# Side-chain preferences of a minibinder against a Tsi6 family immunity protein

The surface that the binder covers on its target, a Tsi6 family immunity protein from Weeksellaceae, is largely helical. Aromatic and aliphatic side chains lie beside glycines that leave the backbone exposed, with charged groups, mostly acidic, around them. The 92-residue binder meets this surface with helix 4, supported by helices 1 and 3.

Target sequence: MNYKEVTTQKEYKNLLNELSVESKNFADKYPQVSIYKSIYNQINDIKNAISNNIRLSENEIYERYSIGAIAIKNFDCDQEIFGRKLQDVFGGLFEYWDMPEK

Starting binder: MSEREELIEYIEELIKKFKKKGRSPALIAFLEFLLALAKSDDDDEDVDEIRKEAKKILKELAPKMPRRTRWEAAIALSLVIDILRERKKKKK

The predicted pose of the binder on its target:
């Protein structure tokens, strides 16, 4: 898999935008597969928190978001870029405010 | 396969992967601790303290790890936290 890990706030926000589009496309194409809508809603919730400069505590991240769990249960995250992106959005959220902007 | 069994398999696979890549013994010990928590049926009232200690340890280890590695460890911790919280809620 050819995927560059996120290291900046700009890259993290781009990853959120990519996942928002991808998850919505999957939810529209496969409405019977509930995880895609769940991913879409969670990605948008993270985008909203960031755009409002809300620094979630570690406890709030663990309580609010299941996208890391969804990733490892439903995808081979070593081979499937979509799954890897979900892992990185979850893990990267703990570090977002400490990342350089660019 | 139950969610608990899936978590156990995931943590076991992480331990194998990290041992193969020569990750630090402290990280391996941390994952072994998480594995033991995942396998436990104990409804211990110390769940919040265990969760707090695990988060603290992961935070101390994180600067010594590649980004993906520490993020995979955070995912493992999140799954264990969920199991421990469900056990605590069921006691009510």
């Amino acid at each position: 898999m050819n995927y560059k890990e996120v290291t900046t706030q700009k890259e993290y926000k781009n990853l959120l935008n990519e996942l928002s589009v991808e998850s919505k496309n999957f939810a529209d194409k496969y409405p019977q597969v509930s995880i895609y809508k769940s991913i879409y809603n969670q990605i948008n919730d993270i985008k909203n928190a960031i755009s409002n400069n809300i620094r979630l505590s570690e406890n709030e991240i663990y309580e609010r978001y299941s996208i890391g769990a969804i990733a490892i249960k439903n995808f081979d995250c070593d081979q499937e870029i979509f799954g890897r992106k979900l892992q990185d959005v979850f893990g990267g959220l703990f570090e977002y405010w400490d990342m350089p902007e660019k | 396969m139950s969610e608990r069994e899936e978590l156990i398999e995931y943590i076991e696979e992480l331990i194998k992967k990290f041992k193969k890549k020569g990750r630090s013994p402290a990280l391996i010990a941390f994952l072994e601790f998480l594995l033991a928590l995942a396998k436990s049926d104990d409804d211990d009232e110390d769940v919040d303290e265990i969760r707090k200690e695990a988060k603290k340890i992961l935070k101390e280890l994180a600067p010594k790890m590649p980004r993906r590695t520490r993020w995979e460890a955070a995912i493992a911790l999140s799954l264990v936290i969920d199991i421990l919280r469900e056990r605590k809620k069921k006691k009510k």

All structures, and the effect of every change, are computed rather than measured. Each variant is built on the running best, initially the starting binder, and its changes are kept only if it improves on that design.

## Helix 4 and its neighbours

With Arg70His/Leu79Phe, the binder is predicted to hold the target far less firmly. In the starting binder, Arg70 forms a salt bridge with target Glu95, and Leu79 rests against target Ala69 and Ile72. A mostly neutral histidine could weaken the bridge and a phenyl ring could crowd the nonpolar patch, but the variant cannot be placed reliably on the target, so both explanations are conjecture.

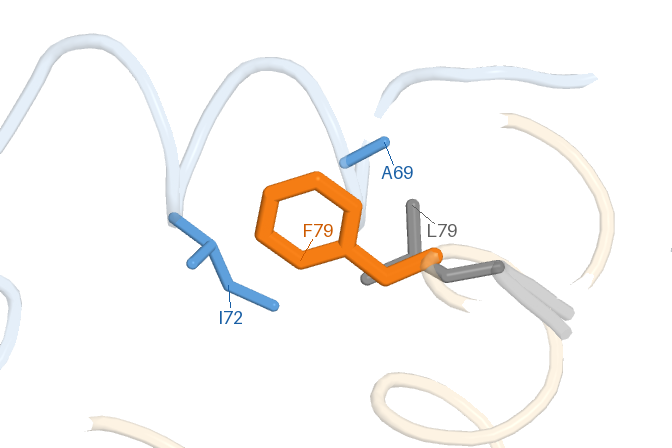
Leu79Phe beside target Ala69 and Ile72, with the old side chain in gray, the new one in orange and target residues in blue. In every panel, a dashed line is a polar contact in that particular model; a bond that most other predictions lack is treated as absent in the text.

For Arg67Tyr/Trp71Ser, the computed verdict is far worse, again without a dependable binding geometry. Binder Arg67 originally pairs with target Glu5 and touches Thr7. Binder Trp71 lies over target Gly91 and Gly92, hydrogen bonding to the Gly91 backbone and to Glu95. Serine probably cannot fill the space these glycines leave, although the pair of changes does not isolate its cost.

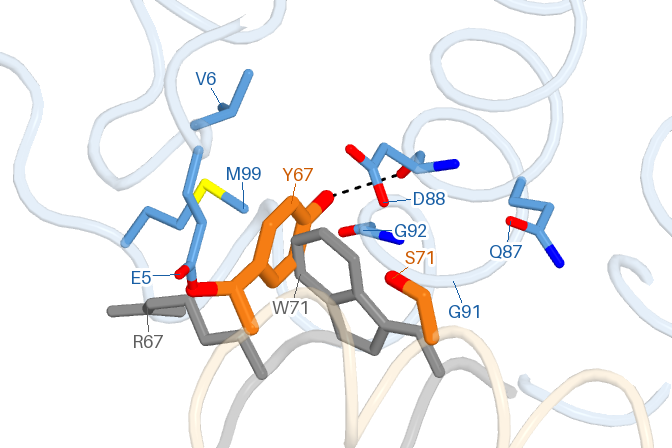
Arg67Tyr/Trp71Ser with target Glu5, Asp88, Gly91, Gly92 and Met99.

Against the target, the Lys17Met/Arg68Asn variant is predicted to perform far worse than the running best. Binder Lys17, on helix 1, and Arg68, on helix 4, both lose salt bridges to target Asp78, and the arginine's hydrogen bonds to target Cys77 and Gln87 disappear. Methionine only grazes target Ile72. Removing positive charge near an acidic surface may be responsible, even though binder Arg23 takes over the pairing with Asp78.

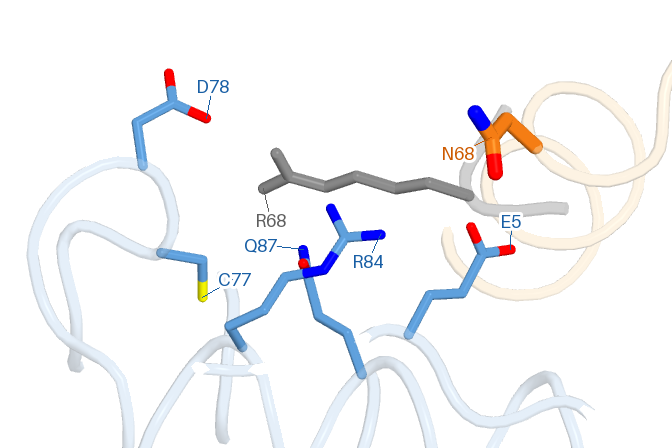
Arg68Asn with target Cys77, Asp78, Arg84 and Gln87.

## The aromatic patch and the polar rim

After Glu3Asp/Lys55Val, the binder shows a predicted gain in affinity, and both changes are carried forward. On helix 1, the shorter Asp3 gives up a salt bridge to target Lys73. On helix 3, Val55 trades the lysine's hydrogen bond to target Asn59 for close contact with target Glu58, Asn59 and Tyr62. A compact nonpolar group plausibly suits the tyrosine's surroundings, but neither change is tested alone.

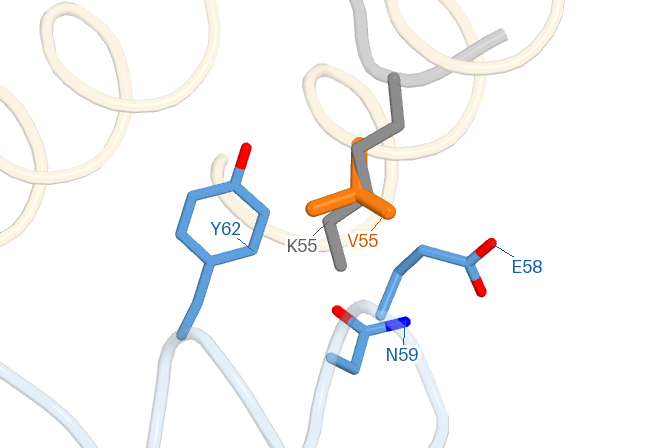
Lys55Val with target Glu58, Asn59 and Tyr62.

Following Lys52Phe/Ala74Leu, the target is expected to be bound far less well than by the running best. Binder position 52 loses its faint contact with target Asn59, while Leu74, on helix 4, meets target Phe94 as alanine does. Binder Val55 parts from target Asn59 and Tyr62, suggesting that added bulk disturbs the neighbouring fit.

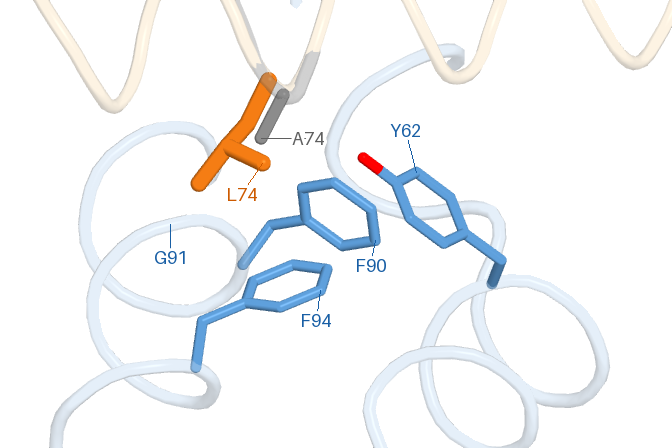
Ala74Leu with target Tyr62, Phe90 and Phe94.

After Arg68Gly, the binder is predicted to bind about as before, so arginine stays. In the running best it lies against target Arg84, and glycine removes both that contact and a like-charge repulsion, effects that may cancel. This side chain is therefore dispensable here, which cautions against blaming it alone for the Lys17Met/Arg68Asn result.

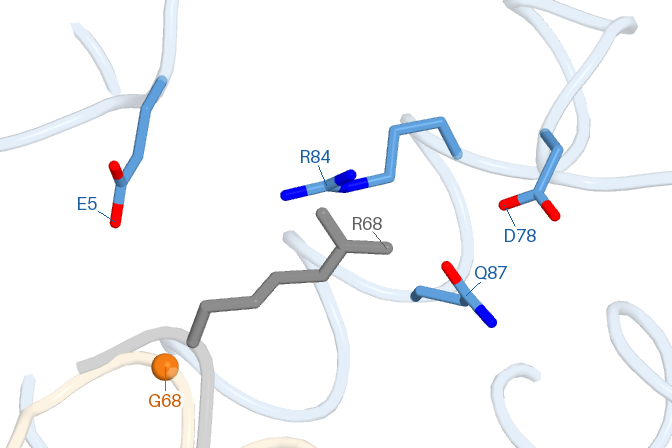
Arg68Gly with target Asp78, Arg84 and Gln87.

With Val55Lys/Ser78Arg, the modelled binder holds the target less firmly. Lys55 recovers its hydrogen bond to target Asn59. Arg78, on helix 4, keeps the serine's contacts with target Tyr62 and Phe90 and adds hydrogen bonds to the target backbone at Tyr62 and Tyr65. However, binder Ala74 leaves target Phe94, and binder Ile75 leaves target Ile72. The new polar bonds apparently do not repay the lost nonpolar contact.

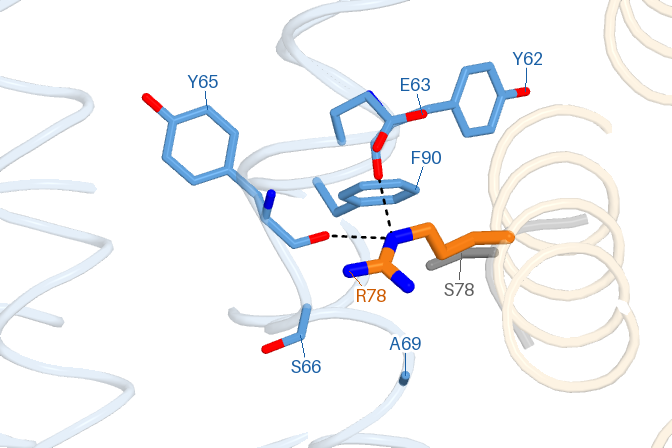
Ser78Arg with target Tyr62, Tyr65, Ser66 and Phe90.

For Ala74Ile, the prediction is weaker binding. Isoleucine reaches target Tyr62 and Phe90 as well as Phe94, but binder Val55 loses target Asn59, and binder Glu72 approaches the like-charged target Asp78. Together with the leucine variant, this suggests that position 74 has room only for a small side chain.

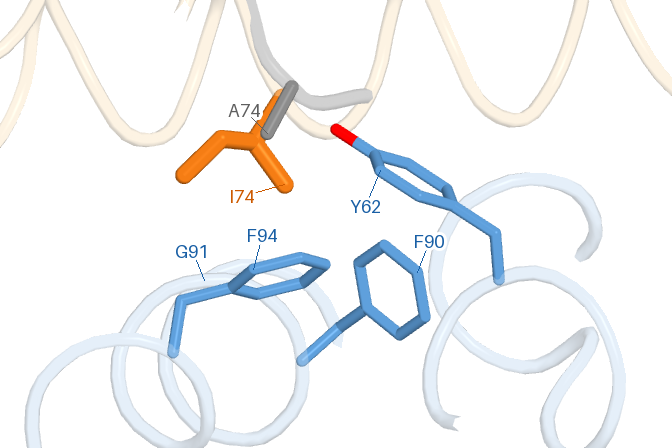
Ala74Ile with target Tyr62, Phe90 and Phe94.

## The amino-terminal loop and the flanking contacts

The Arg67Pro variant is computed to perform far worse against the target than the running best. Proline abandons the salt bridge to target Glu5 and the contact with Thr7, both in the amino-terminal loop. Binder Arg68 pairs with Glu5 instead without rescuing the design, so the placement of the charge may matter, as may proline's constraint on the backbone.

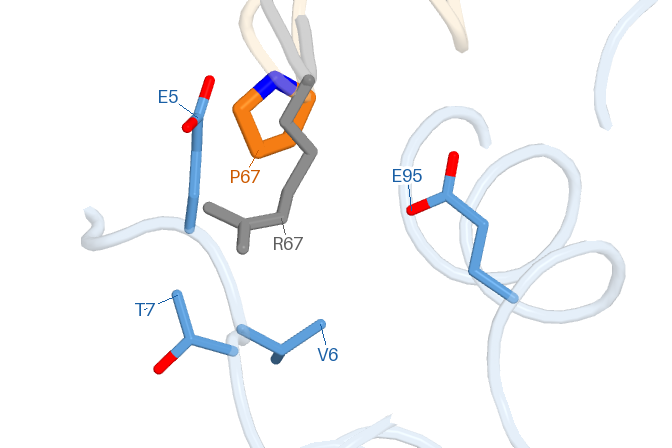
Arg67Pro with target Glu5, Val6 and Thr7.

After Ile75Ser/Arg85Met, predicted affinity is roughly level with the running best, and neither change is kept. Ser75 still touches target Gly68 and Ile72 but no longer reaches Gln87 or Phe90, while Met85 loses marginal contacts with target Tyr62 and Glu63. New contacts, including binder Leu14 against target Ile72, may offset the smaller side chain at this central helix 4 position.

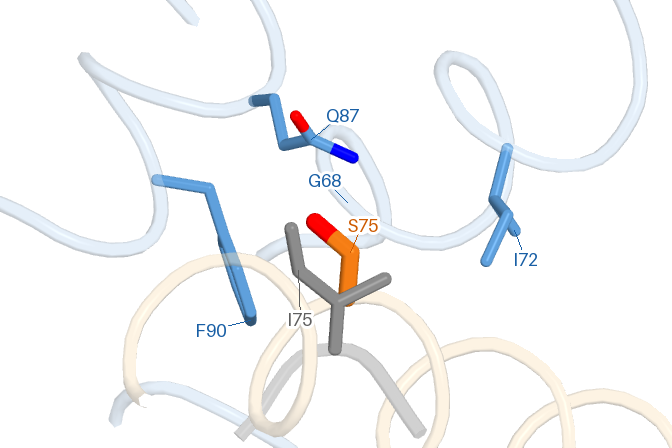
Ile75Ser with target Gly68, Ile72, Gln87 and Phe90.

Following Tyr10Gln/Leu58Phe, the target is predicted to be bound less well. Glutamine loses the helix 1 tyrosine's contact with target Ile72, and binder Phe58, like leucine, only brushes target Tyr62. Binder Arg51 also disengages from target Asn59 and Glu63. Removing an aromatic ring from the nonpolar Ile72 is one plausible cost.

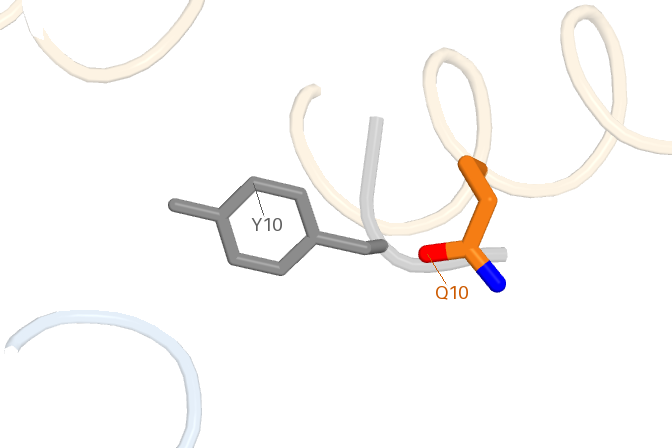
Tyr10Gln, with the old binder laid onto the new pose and no target residue close enough to draw.

After Arg51Met, the binder is expected to bind much as before, and the running best stands. Methionine forfeits a hydrogen bond to target Asn59 and a salt bridge to target Glu63. These helix 3 contacts may contribute little because water competes for the same polar groups.

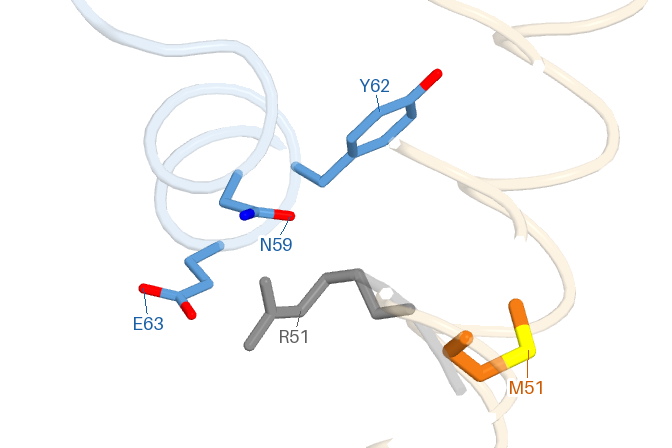
Arg51Met with target Asn59, Tyr62 and Glu63.

With Arg67Tyr alone, the predicted hold on the target is far weaker. Tyrosine merely skims target Glu5, Val6, Glu95 and Met99 and cannot form the salt bridge, while binder Trp71 loses its contact with Glu95. Since tyrosine and proline both fare badly, the arginine's charge and reach probably matter.

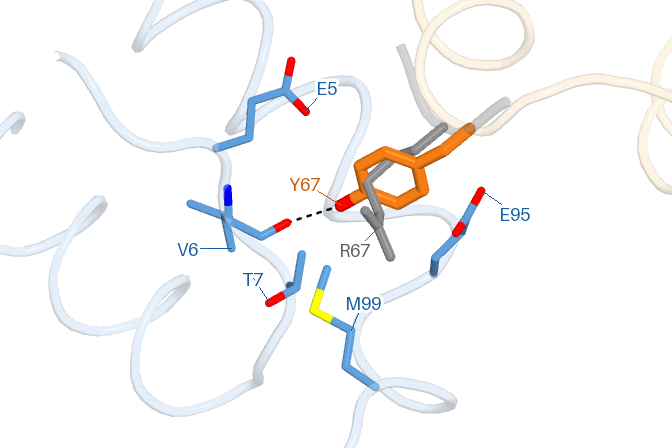
Arg67Tyr with target Glu5, Val6, Glu95 and Met99.

For Leu58Asn/Lys59Phe, both on helix 3, the computed verdict is worse. Binder Asn58 gains a hydrogen bond to target Tyr62, whereas binder Phe59 stays against target Glu58 without the lysine's salt bridge. Leaving that carboxylate beside a nonpolar ring may outweigh the new bond.

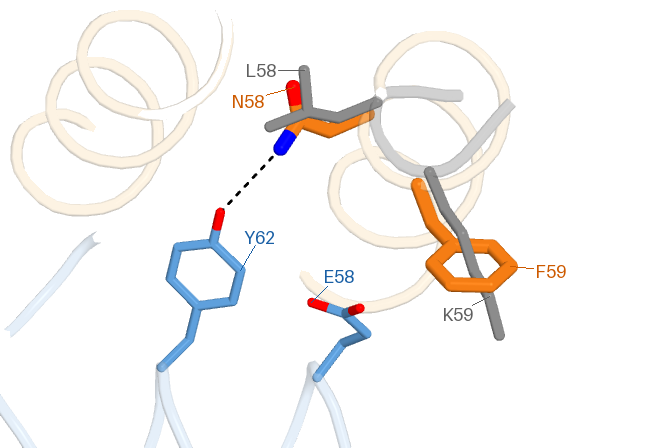
Leu58Asn/Lys59Phe with target Glu58 and Tyr62.

Against the target, the Arg51Lys variant is predicted to perform on par with the running best, and it is not retained. Lysine preserves the salt bridge to target Glu63 but loses the hydrogen bond to target Asn59. As with methionine, the position appears tolerant.

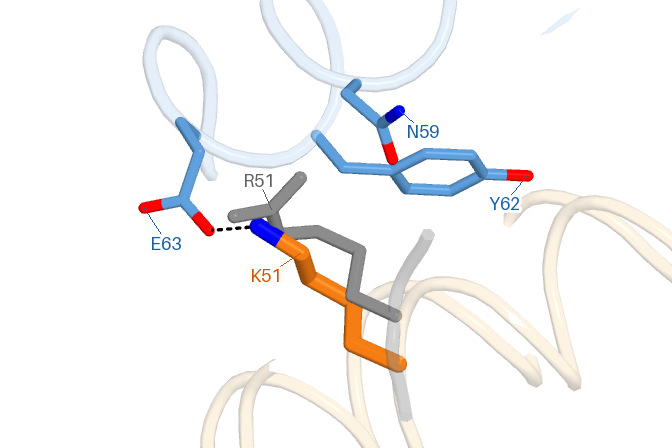
Arg51Lys with target Asn59, Tyr62 and Glu63.

## The nonpolar centre

After Glu6Lys/Ser78Ala, the binder shows a computed gain in affinity and becomes the running best. On helix 1, where glutamate makes no lasting contact, Lys6 lies along target Lys73 and hydrogen bonds to its backbone. Ala78 remains against target Tyr62 and Phe90, and the backbone of binder Ala74 gains a hydrogen bond to Tyr62. Alanine favors helices and avoids burying a hydroxyl among aromatic rings, but either change could account for the gain.

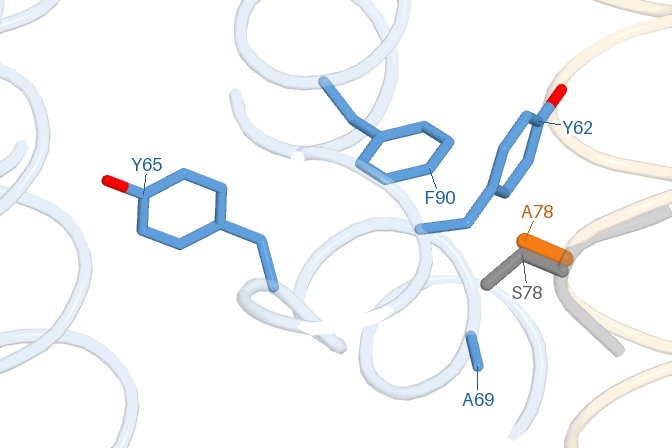
Ser78Ala with target Tyr62, Tyr65, Ala69 and Phe90.

Following Leu79Val, the target is predicted to be bound better than by the running best, and the change is kept. Valine retains contact with target Ile72 but releases Ala69, which binder Asp82 now touches. The shorter side chain may let helix 4 settle closer, consistent with the poor result of the variant carrying phenylalanine here.

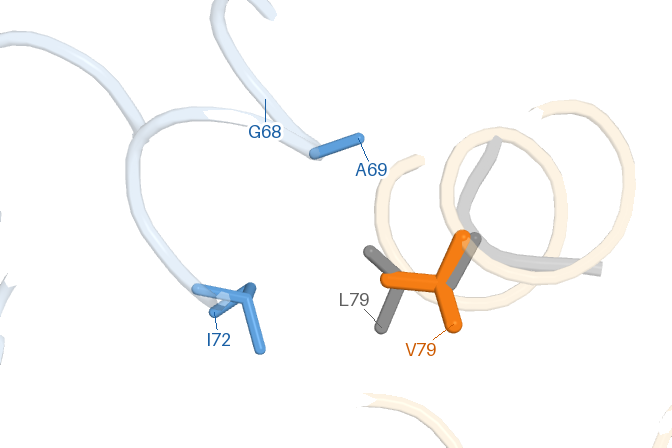
Leu79Val with target Gly68, Ala69 and Ile72.

## The interface as a whole

The best design overall carries Glu3Asp/Glu6Lys/Lys55Val/Ser78Ala/Leu79Val. It is predicted to bind far better than the starting binder, and its interface is modelled with confidence.

Final binder: MSDREKLIEYIEELIKKFKKKGRSPALIAFLEFLLALAKSDDDDEDVDEIRKEAVKILKELAPKMPRRTRWEAAIALAVVIDILRERKKKKK

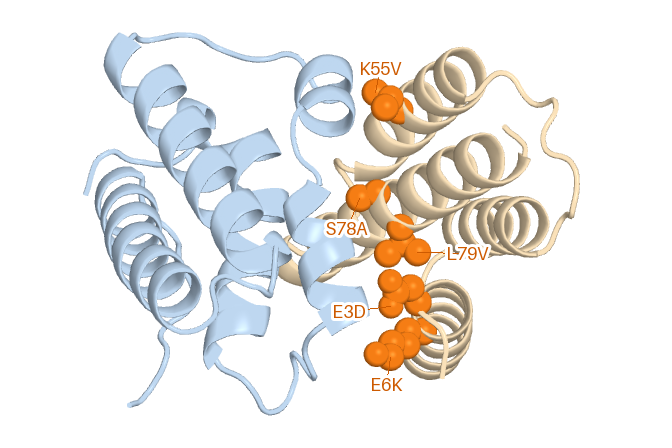
The final complex, with the target in pale blue, the binder in pale orange and side chains that differ from the start as orange spheres.

The predictions favor compact side chains facing the target's Tyr62, Ile72, Phe90 and Phe94: alanine at binder position 74 and valine at 79, each supported by a single change, and valine at 55 and alanine at 78, supported only in pairs. They strongly favor arginine at 67 over proline or tyrosine, although in the final model it touches target Thr7 without the earlier salt bridge.

Binder Trp71 over the target's glycines, Tyr10 against target Ile72, and Lys59 and Arg70 opposite target glutamates also appear worth preserving, though the evidence comes from paired changes. Binder positions 51 and 68, and perhaps 75 and 85, allow more freedom. The predictions disfavor added bulk at 74, probably also at 78 and 79, and new hydrogen bonds gained at the expense of a close nonpolar fit.